Side-chain edits in a minibinder against a Verrucomicrobiota anti-sigma factor

Target, an anti-sigma factor from Verrucomicrobiota (possibly a single domain of it): MNFEEFQNQSRLYVIGALDPEELEEFERARKKFGKKAEKCITECYGLHEAFALSLRPAKASAAIKERLMSMVRARKEA

Starting binder, a helical design of 83 residues: SLRELLERLYAILQKDELSKEDIKAVALVLTSPEATGAMMDAFRNSPDMRALINAVAEKFAEKLGEWQKRVAEKHAKNLAEHN

Predicted complex (target, then binder):
Amino acid sequence: MNFEEFQNQSRLYVIGALDPEELEEFERARKKFGKKAEKCITECYGLHEAFALSLRPAKASAAIKERLMSMVRARKEA
Amino acid sequence: SLRELLERLYAILQKDELSKEDIKAVALVLTSPEATGAMMDAFRNSPDMRALINAVAEKFAEKLGEWQKRVAEKHAKNLAEHN
Repeated sequence: MNFEEFQNQSRLYVIGALDPEELEEFERARKKFGKKAEKCITECYGLHEAFALSLRPAKASAAIKERLMSMVRARKEA
Repeated sequence: SLRELLERLYAILQKDELSKEDIKAVALVLTSPEATGAMMDAFRNSPDMRALINAVAEKFAEKLGEWQKRVAEKHAKNLAEHN
């Protein structure tokens, strides 16, 4: 696993989107890259936390969800 | 455009059961620096985009949680039988 691949896996890691086998491989690469890996993971956590906090005050209404489903249906018909 | 991207992601998230590949595809797009920056800008400047972003994020969190539960149950079963 090169470092660019590790950066992608770190984004999945912080949101919990790695299965057990992928997590094991990720942890091996984490040890390989050392401090560089830890900085990368910390940045991923920071972005995830900042984004999640930005979304917390607003929730989608039922009307907005229905409009989205209407657009999805229209795309399928076309 | 960001709108077209989010609508496409929302359509993927409507599947009854997302595969690992579906989860990763959506996750990698939503966590990209480009998409995150664009979503934060749109979230503050457009009520319509704010609603769309919230809907996608909320649905993804729901589907991710369901997937994580399935994976955890399978893993726990495998460990119990293997040991």

In the starting model, binder helices 2 and 4 met a target helix bearing Arg11, Leu12 and Ile15, the loop from Gly16 to Asp19, and Pro20 and Glu22 just beyond. Binder helix 3 lay against target Phe51, Ser54 and Leu55, while helices 1 and 4 reached the target stretch from Ala58 to Arg75. All structures and binding effects were predicted by computer, and none was measured. Each mutant was built on the current lead, the best design up to that point, and compared with it.

1. According to the structural model, K20M/K24V greatly decreased binding to the target. On binder helix 2, Lys20 had formed salt bridges with target Asp19 and Glu22, and Lys24 had paired with Glu22 while resting on target Leu12. The mutant could not be placed reliably, plausibly because two nonpolar side chains left those acids without partners.

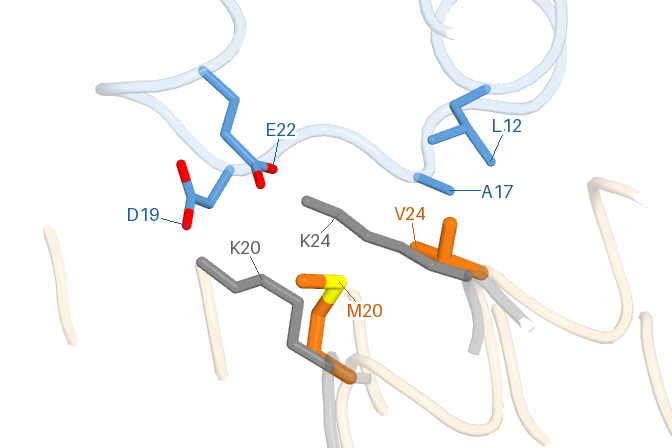
K20M/K24V laid onto the earlier pose near target Asp19 and Glu22, with old side chains gray, new ones orange and target residues blue. These views use one predicted model apiece and draw its polar contacts as dashes; the text goes by what most predictions agree on, which may be fewer bonds.

2. The L28Y/T31Y/H75L mutant, modelled with the target, was seemingly a much weaker binder. Binder Leu28 had touched target Asn8 and Leu12, Thr31 had hydrogen-bonded to target Arg11, and His75 had leaned on target Pro20. Two new rings on helix 2 may have crowded the site, although no trustworthy complex emerged to show it.

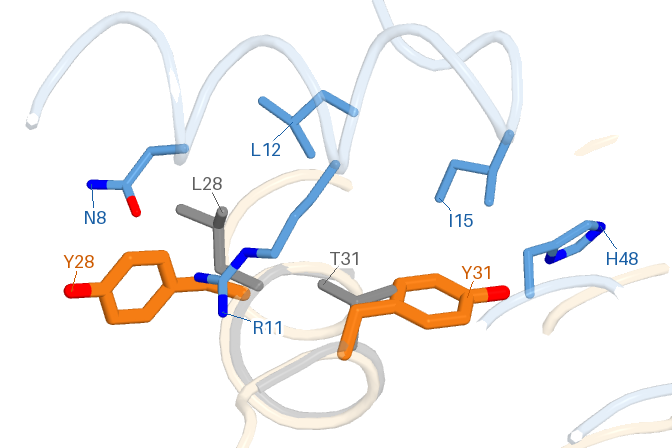
L28Y/T31Y laid onto the earlier pose near target Asn8, Arg11, Leu12 and Ile15.

3. In the predictions, K20M/M39L seemed to bind far less strongly than the current lead. The edits removed binder Lys20's salt bridges and put a branched side chain in place of Met39, which had contacted target Phe51. The binding geometry was uncertain. Losing Lys20 was a suspect shared with the first mutant, but neither isolated it.

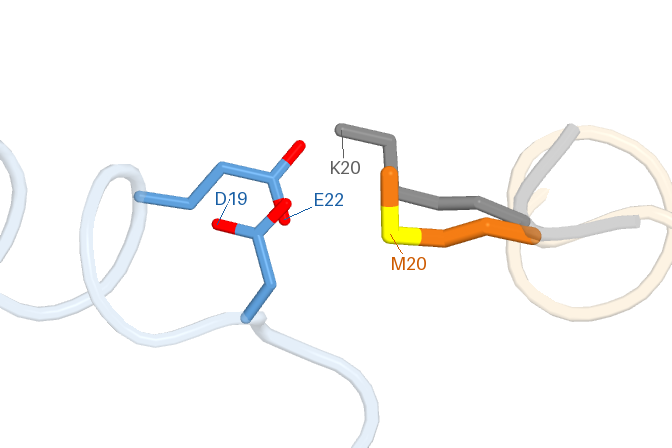
K20M laid onto the earlier pose beside target Asp19 and Glu22.

4. The model indicated that E7D/F43W/Q68L sharply reduced binding. The edits shortened the acid that had paired with target Arg75, enlarged the ring against target Ser54 and Leu55, and removed an amide that had hydrogen-bonded to the target backbone at Ile15 and Gly16. Without a dependable pose, the cause stayed open.

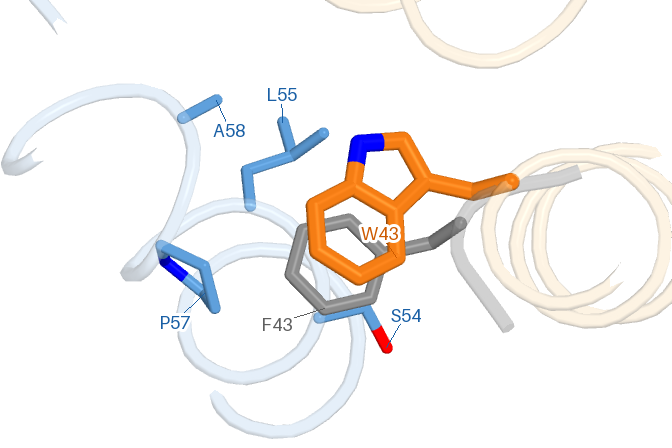
F43W beside target Ser54, Leu55, Pro57 and Ala58.

5. Modelled in complex, E58R/F60V appeared to be a far weaker binder. Binder Glu58 had paired with target Lys65, and Phe60 had covered target Ile15. Charge reversal could have brought repulsion, and the small valine could have left a gap, but the mutant's placement was too uncertain to confirm either.

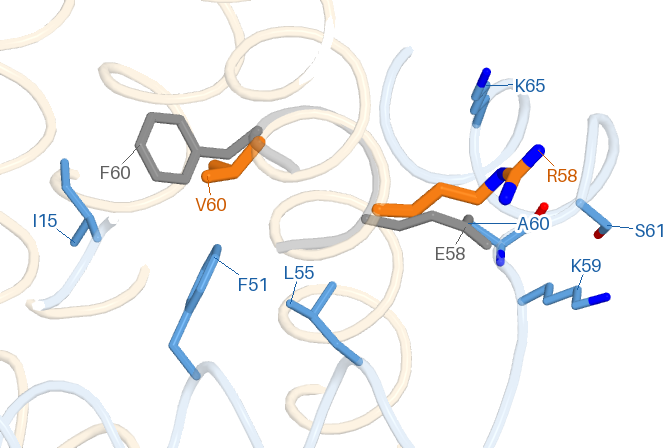
E58R/F60V with target Ile15, Phe51, Leu55 and Lys65.

6. E7L/Q68P was predicted to bind much less strongly than the current lead. Leucine could not keep binder Glu7's salt bridge to target Arg75, nor proline the hydrogen bonding of Gln68. Proline also lacks a backbone NH and may have distorted binder helix 4. The modelling gave no reliable arrangement.

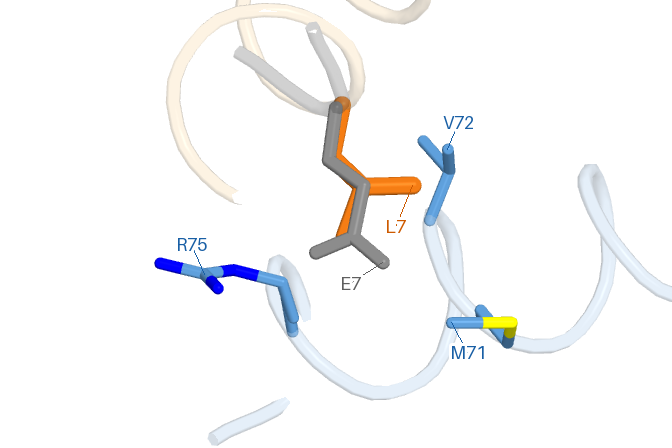
E7L near target Met71, Val72 and Arg75.

7. According to the model, M40Q/R50K/I53L decreased binding. Binder Met40 had rested on target Phe51 and Arg50 on target Ala58, while Ile53 had only grazed the target. A polar amide may have suited the aromatic surface less well than methionine, though the new pose was unresolved. The starting design remained the current lead.

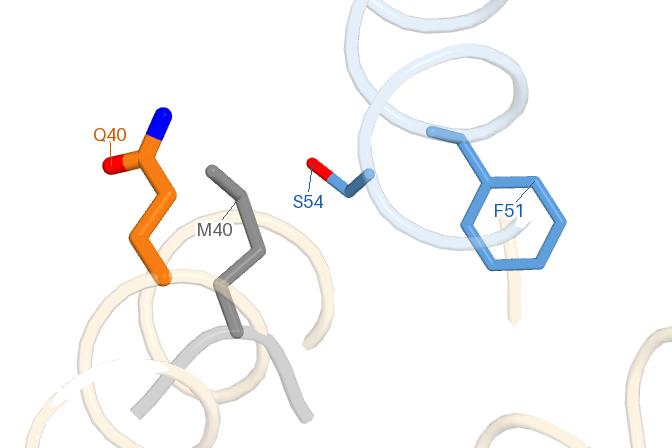
M40Q beside target Phe51 and Ser54.

8. The A27G/S32D/T36V mutant, modelled with the target, was seemingly a stronger binder. Binder Thr36 had scarcely reached target Phe51, whereas Val36 packed against both Leu47 and Phe51. Exchanging a hydroxyl for a methyl plausibly suited this hydrophobic patch, though the edits were not separated. Binder positions 27 and 32 stayed marginal contacts, the latter now placing an acid near target Arg11. Elsewhere in the binder, Thr31 gained a backbone hydrogen bond with Arg11 and Pro33 met Leu47, while Arg50 and Leu52 lost packing. All three edits were carried forward.

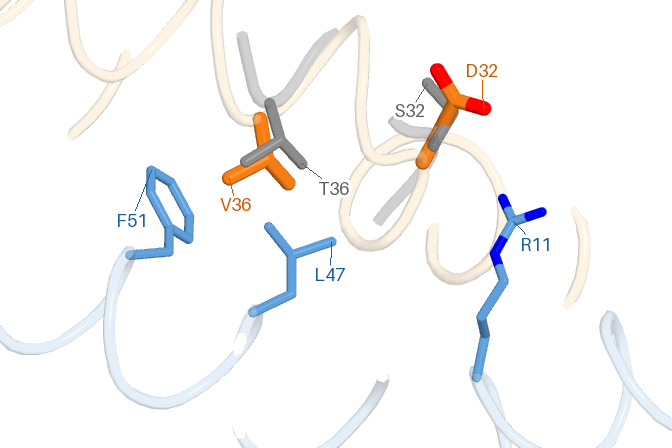
S32D/T36V with target Arg11, Leu47 and Phe51.

9. In the predictions, T31I/W67F seemed to bind far less strongly than the current lead. Binder Ile31 added packing on target Leu47 and Phe51 but lost threonine's side-chain hydrogen bond to Arg11. Binder Trp67 had spanned target Ala17, Leu18 and Asp19, whereas the smaller Phe67 only brushed Ala17. The pose shifted, and new contacts, including a salt bridge from binder Asp32 to Arg11, apparently did not compensate.

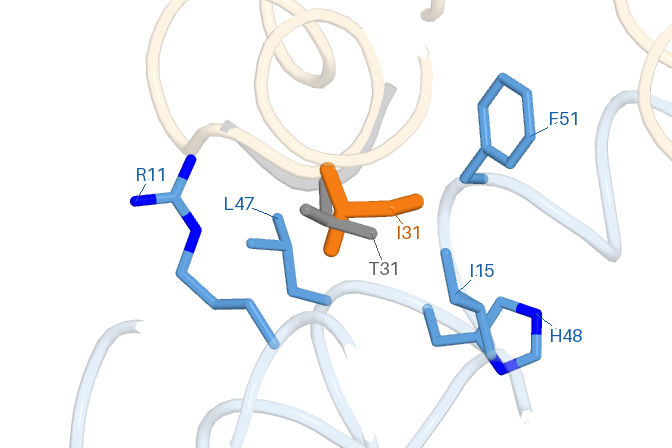
T31I near target Arg11, Ile15, Leu47 and Phe51, with the old binder laid onto the new pose.

10. The model indicated that L28W/I53V left binding about unchanged. Binder Trp28 kept leucine's contacts and added packing on target Arg11, while Val53, like isoleucine in the current lead, lay against target Phe51 and Leu55. Binder Lys20 lost its packing on target Glu22. Both edited positions seemed to tolerate a different hydrophobic size, but the edits were not kept.

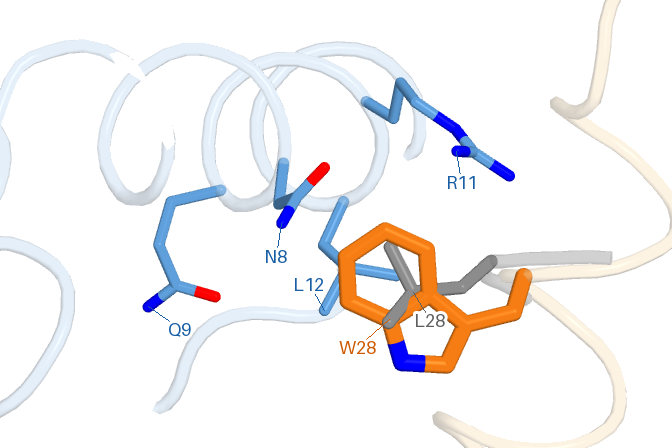
L28W beside target Asn8, Arg11 and Leu12.

11. Modelled in complex, M40V/H75M appeared to be a much weaker binder. In the current lead, Met40 had reached target Ala50 and Phe51, and His75 had touched target Pro20. The short, branched valine may have lacked methionine's reach, but no credible pose was available to test that idea.

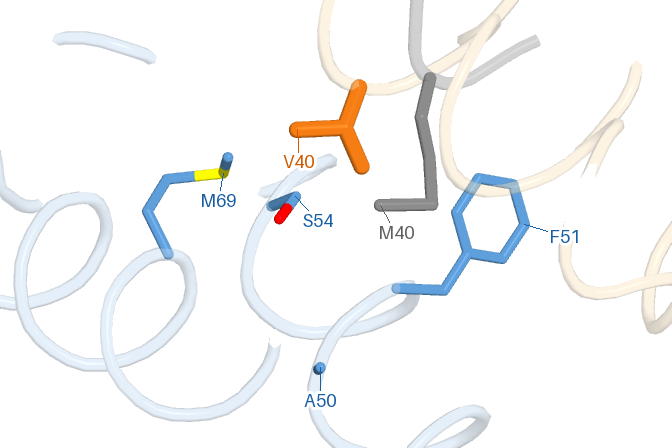
M40V near target Ala50, Phe51 and Ser54.

12. M40L/F43H was predicted to bind more strongly than the current lead. On binder helix 3, Leu40 held on to target Phe51 but gave up Ala50, and His43 kept target Leu55 but gave up Ser54. These reduced contacts did not explain the gain. The mutant became the current lead.

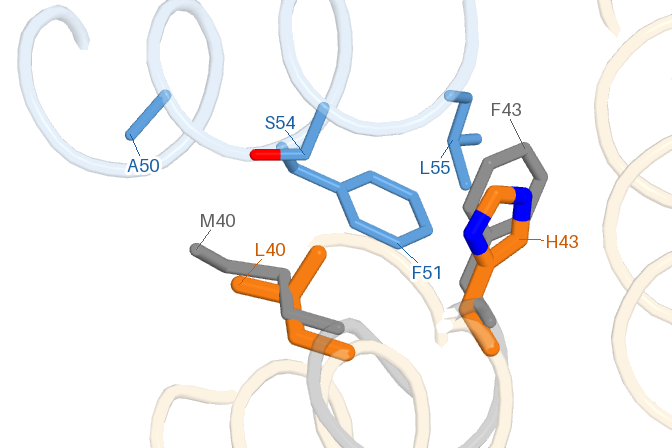
M40L/F43H with target Ala50, Phe51, Ser54 and Leu55.

13. According to the model, D32N/V71R greatly decreased binding. Binder Val71 had packed against target Asp19 and Pro20; Arg71 gained a salt bridge to Asp19 but lost Pro20. Binder Asn32 remained at the fringe of target Arg11, without aspartate's charge. Exposed salt bridges often contribute little because water competes for both charges, so this one may not have repaid the losses.

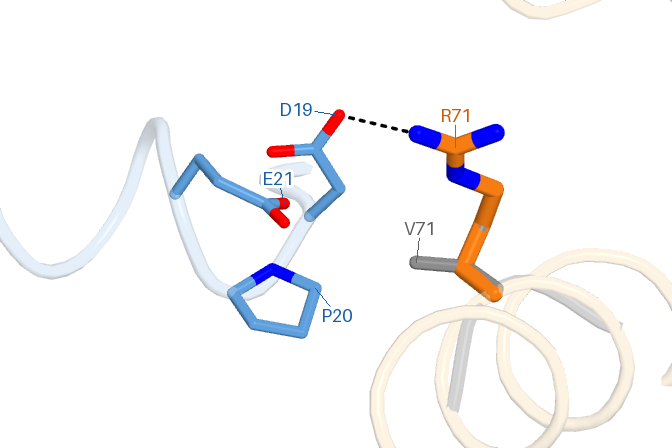
V71R near target Asp19, Pro20 and Glu21, with the old binder laid onto the new pose.

14. The T31Y/D32Q/L40V mutant, modelled with the target, was seemingly a far weaker binder. Binder Tyr31 lay against target Ile15, His48 and Phe51 but abandoned Arg11, and binder Leu28 also lost its backbone hydrogen bond to that arginine. Binder Gln32 stayed peripheral, and Val40 touched target Ser54 instead of Phe51, which binder Ile53 now contacted. The lost hydrogen bonds and the shorter side chain at position 40 were both plausible causes.

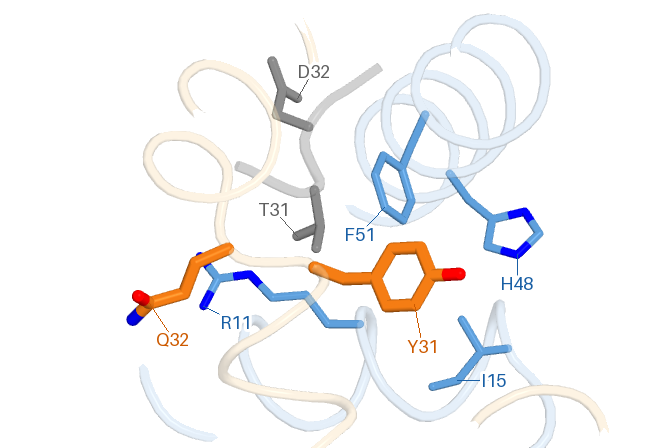
T31Y/D32Q with target Arg11, Ile15, His48 and Phe51.

15. In the predictions, D32E/Q68K seemed to bind much less strongly than the current lead. The longer binder Glu32 pressed against target Arg11, while binder Thr31 lost its backbone hydrogen bond there. Binder Gln68 had hydrogen-bonded to the backbone of target Gly16; Lys68 rested on Gly16 and bonded to the Ile15 backbone instead. Either edit may have disturbed a closely fitted polar contact.

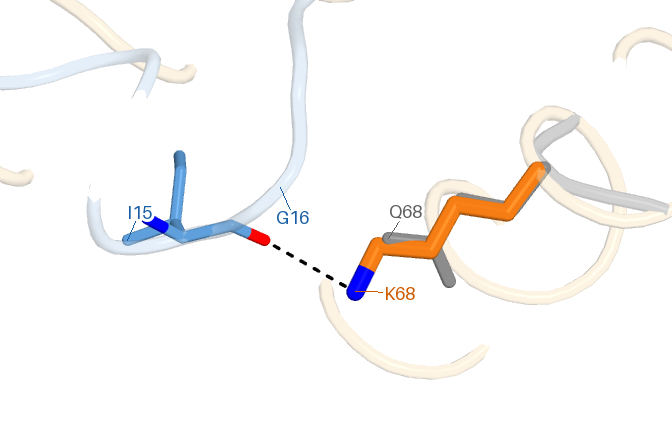
Q68K beside target Ile15 and Gly16, with the old binder laid onto the new pose.

16. The model indicated that L40M/H43L increased binding. The restored binder Met40 regained target Ala50, and Leu43 contacted target Phe51, Ser54 and Leu55, where histidine had met only Leu55. Binder Arg50 gained a hydrogen bond to the Ser54 backbone, and binder Ile53 settled against Phe51. This mutant differed from mutant 8 only by F43L, so with Met40 present the predictions preferred leucine to phenylalanine, perhaps for its fit beside the target's ring. Both edits were carried forward.

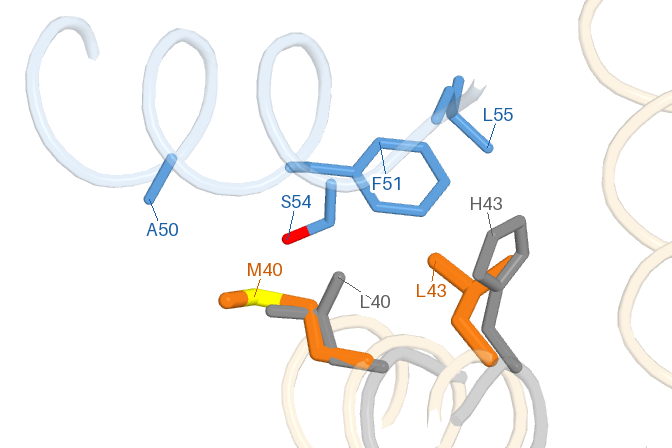
L40M/H43L near target Ala50, Phe51, Ser54 and Leu55, with the old binder laid onto the new pose.

17. Modelled in complex, L28I/V36M/M40R appeared to be a far weaker binder. Binder Ile28 and Met36 kept their predecessors' partners. Binder Arg40 stayed on target Phe51 and hydrogen-bonded to Ser54 but lost Ala50. A charge beside the hydrophobic patch may have been costly, though the contacts changed too little to explain the drop.

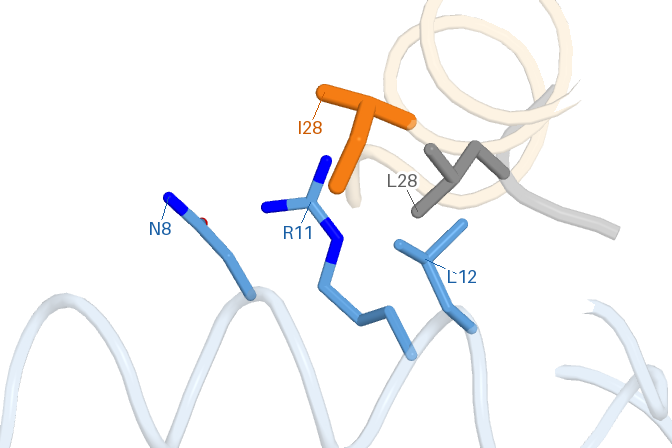
L28I beside target Asn8, Arg11 and Leu12.

18. T31Y/W67L was predicted to bind far less strongly than the current lead. Binder Tyr31 again traded target Arg11 for His48 and Phe51, and binder Leu28 lost its backbone hydrogen bond, although Pro33 gained packing on the arginine. Binder Leu67 made no lasting contact where tryptophan had covered the target loop. Either loss could have accounted for the result.

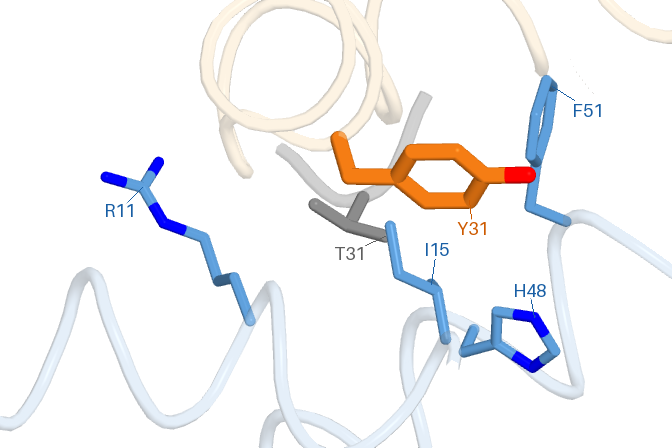
T31Y with target Arg11, Ile15, His48 and Phe51.

The best design overall was mutant 16, which carried A27G/S32D/T36V/F43L relative to the start and was predicted to bind far more strongly than it.

Final sequence: SLRELLERLYAILQKDELSKEDIKAVGLVLTDPEAVGAMMDALRNSPDMRALINAVAEKFAEKLGEWQKRVAEKHAKNLAEHN

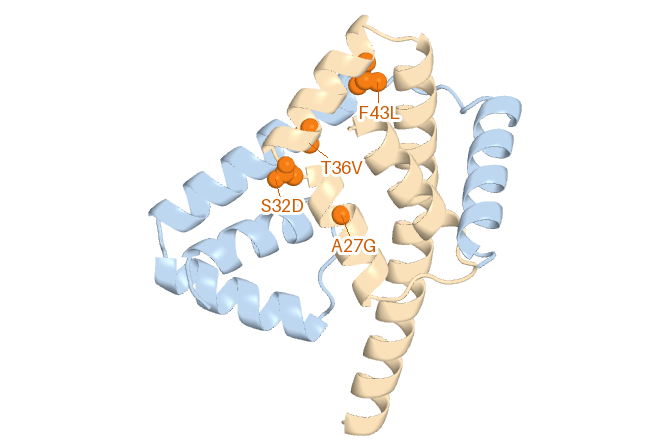
The final complex, with the target pale blue, the binder pale orange and side chains that differ from the start as orange spheres.

The predictions favored nonpolar side chains on binder helix 3 against target Leu47, Ala50, Phe51 and Leu55. The best combination was Val36, Met39, Met40 and Leu43, supported by Pro33 and by Ile53 on helix 4. Leucine was also accommodated at binder position 40, whereas valine, glutamine and arginine there appeared only in mutants predicted to be weaker.

Around target Arg11, they favored a small hydrogen-bonding threonine at binder position 31, an aspartate at 32 (salt-bridged to Arg11 in the final model) and leucine or tryptophan at 28. Binder Lys20 and Lys24 supplied positive charge to the acidic patch of target Asp19 and Glu22. Along target Ile15 to Pro20, the preferred binder residues were aromatic Phe60, broad Trp67, hydrogen-bonding Gln68, compact Val71 and His75.

The predictions argued against stripping those lysines, enlarging binder position 31, shrinking Trp67, replacing Gln68 or putting charge against target Phe51. Because every mutant combined edits, these cautions are patterns across mutants rather than isolated effects.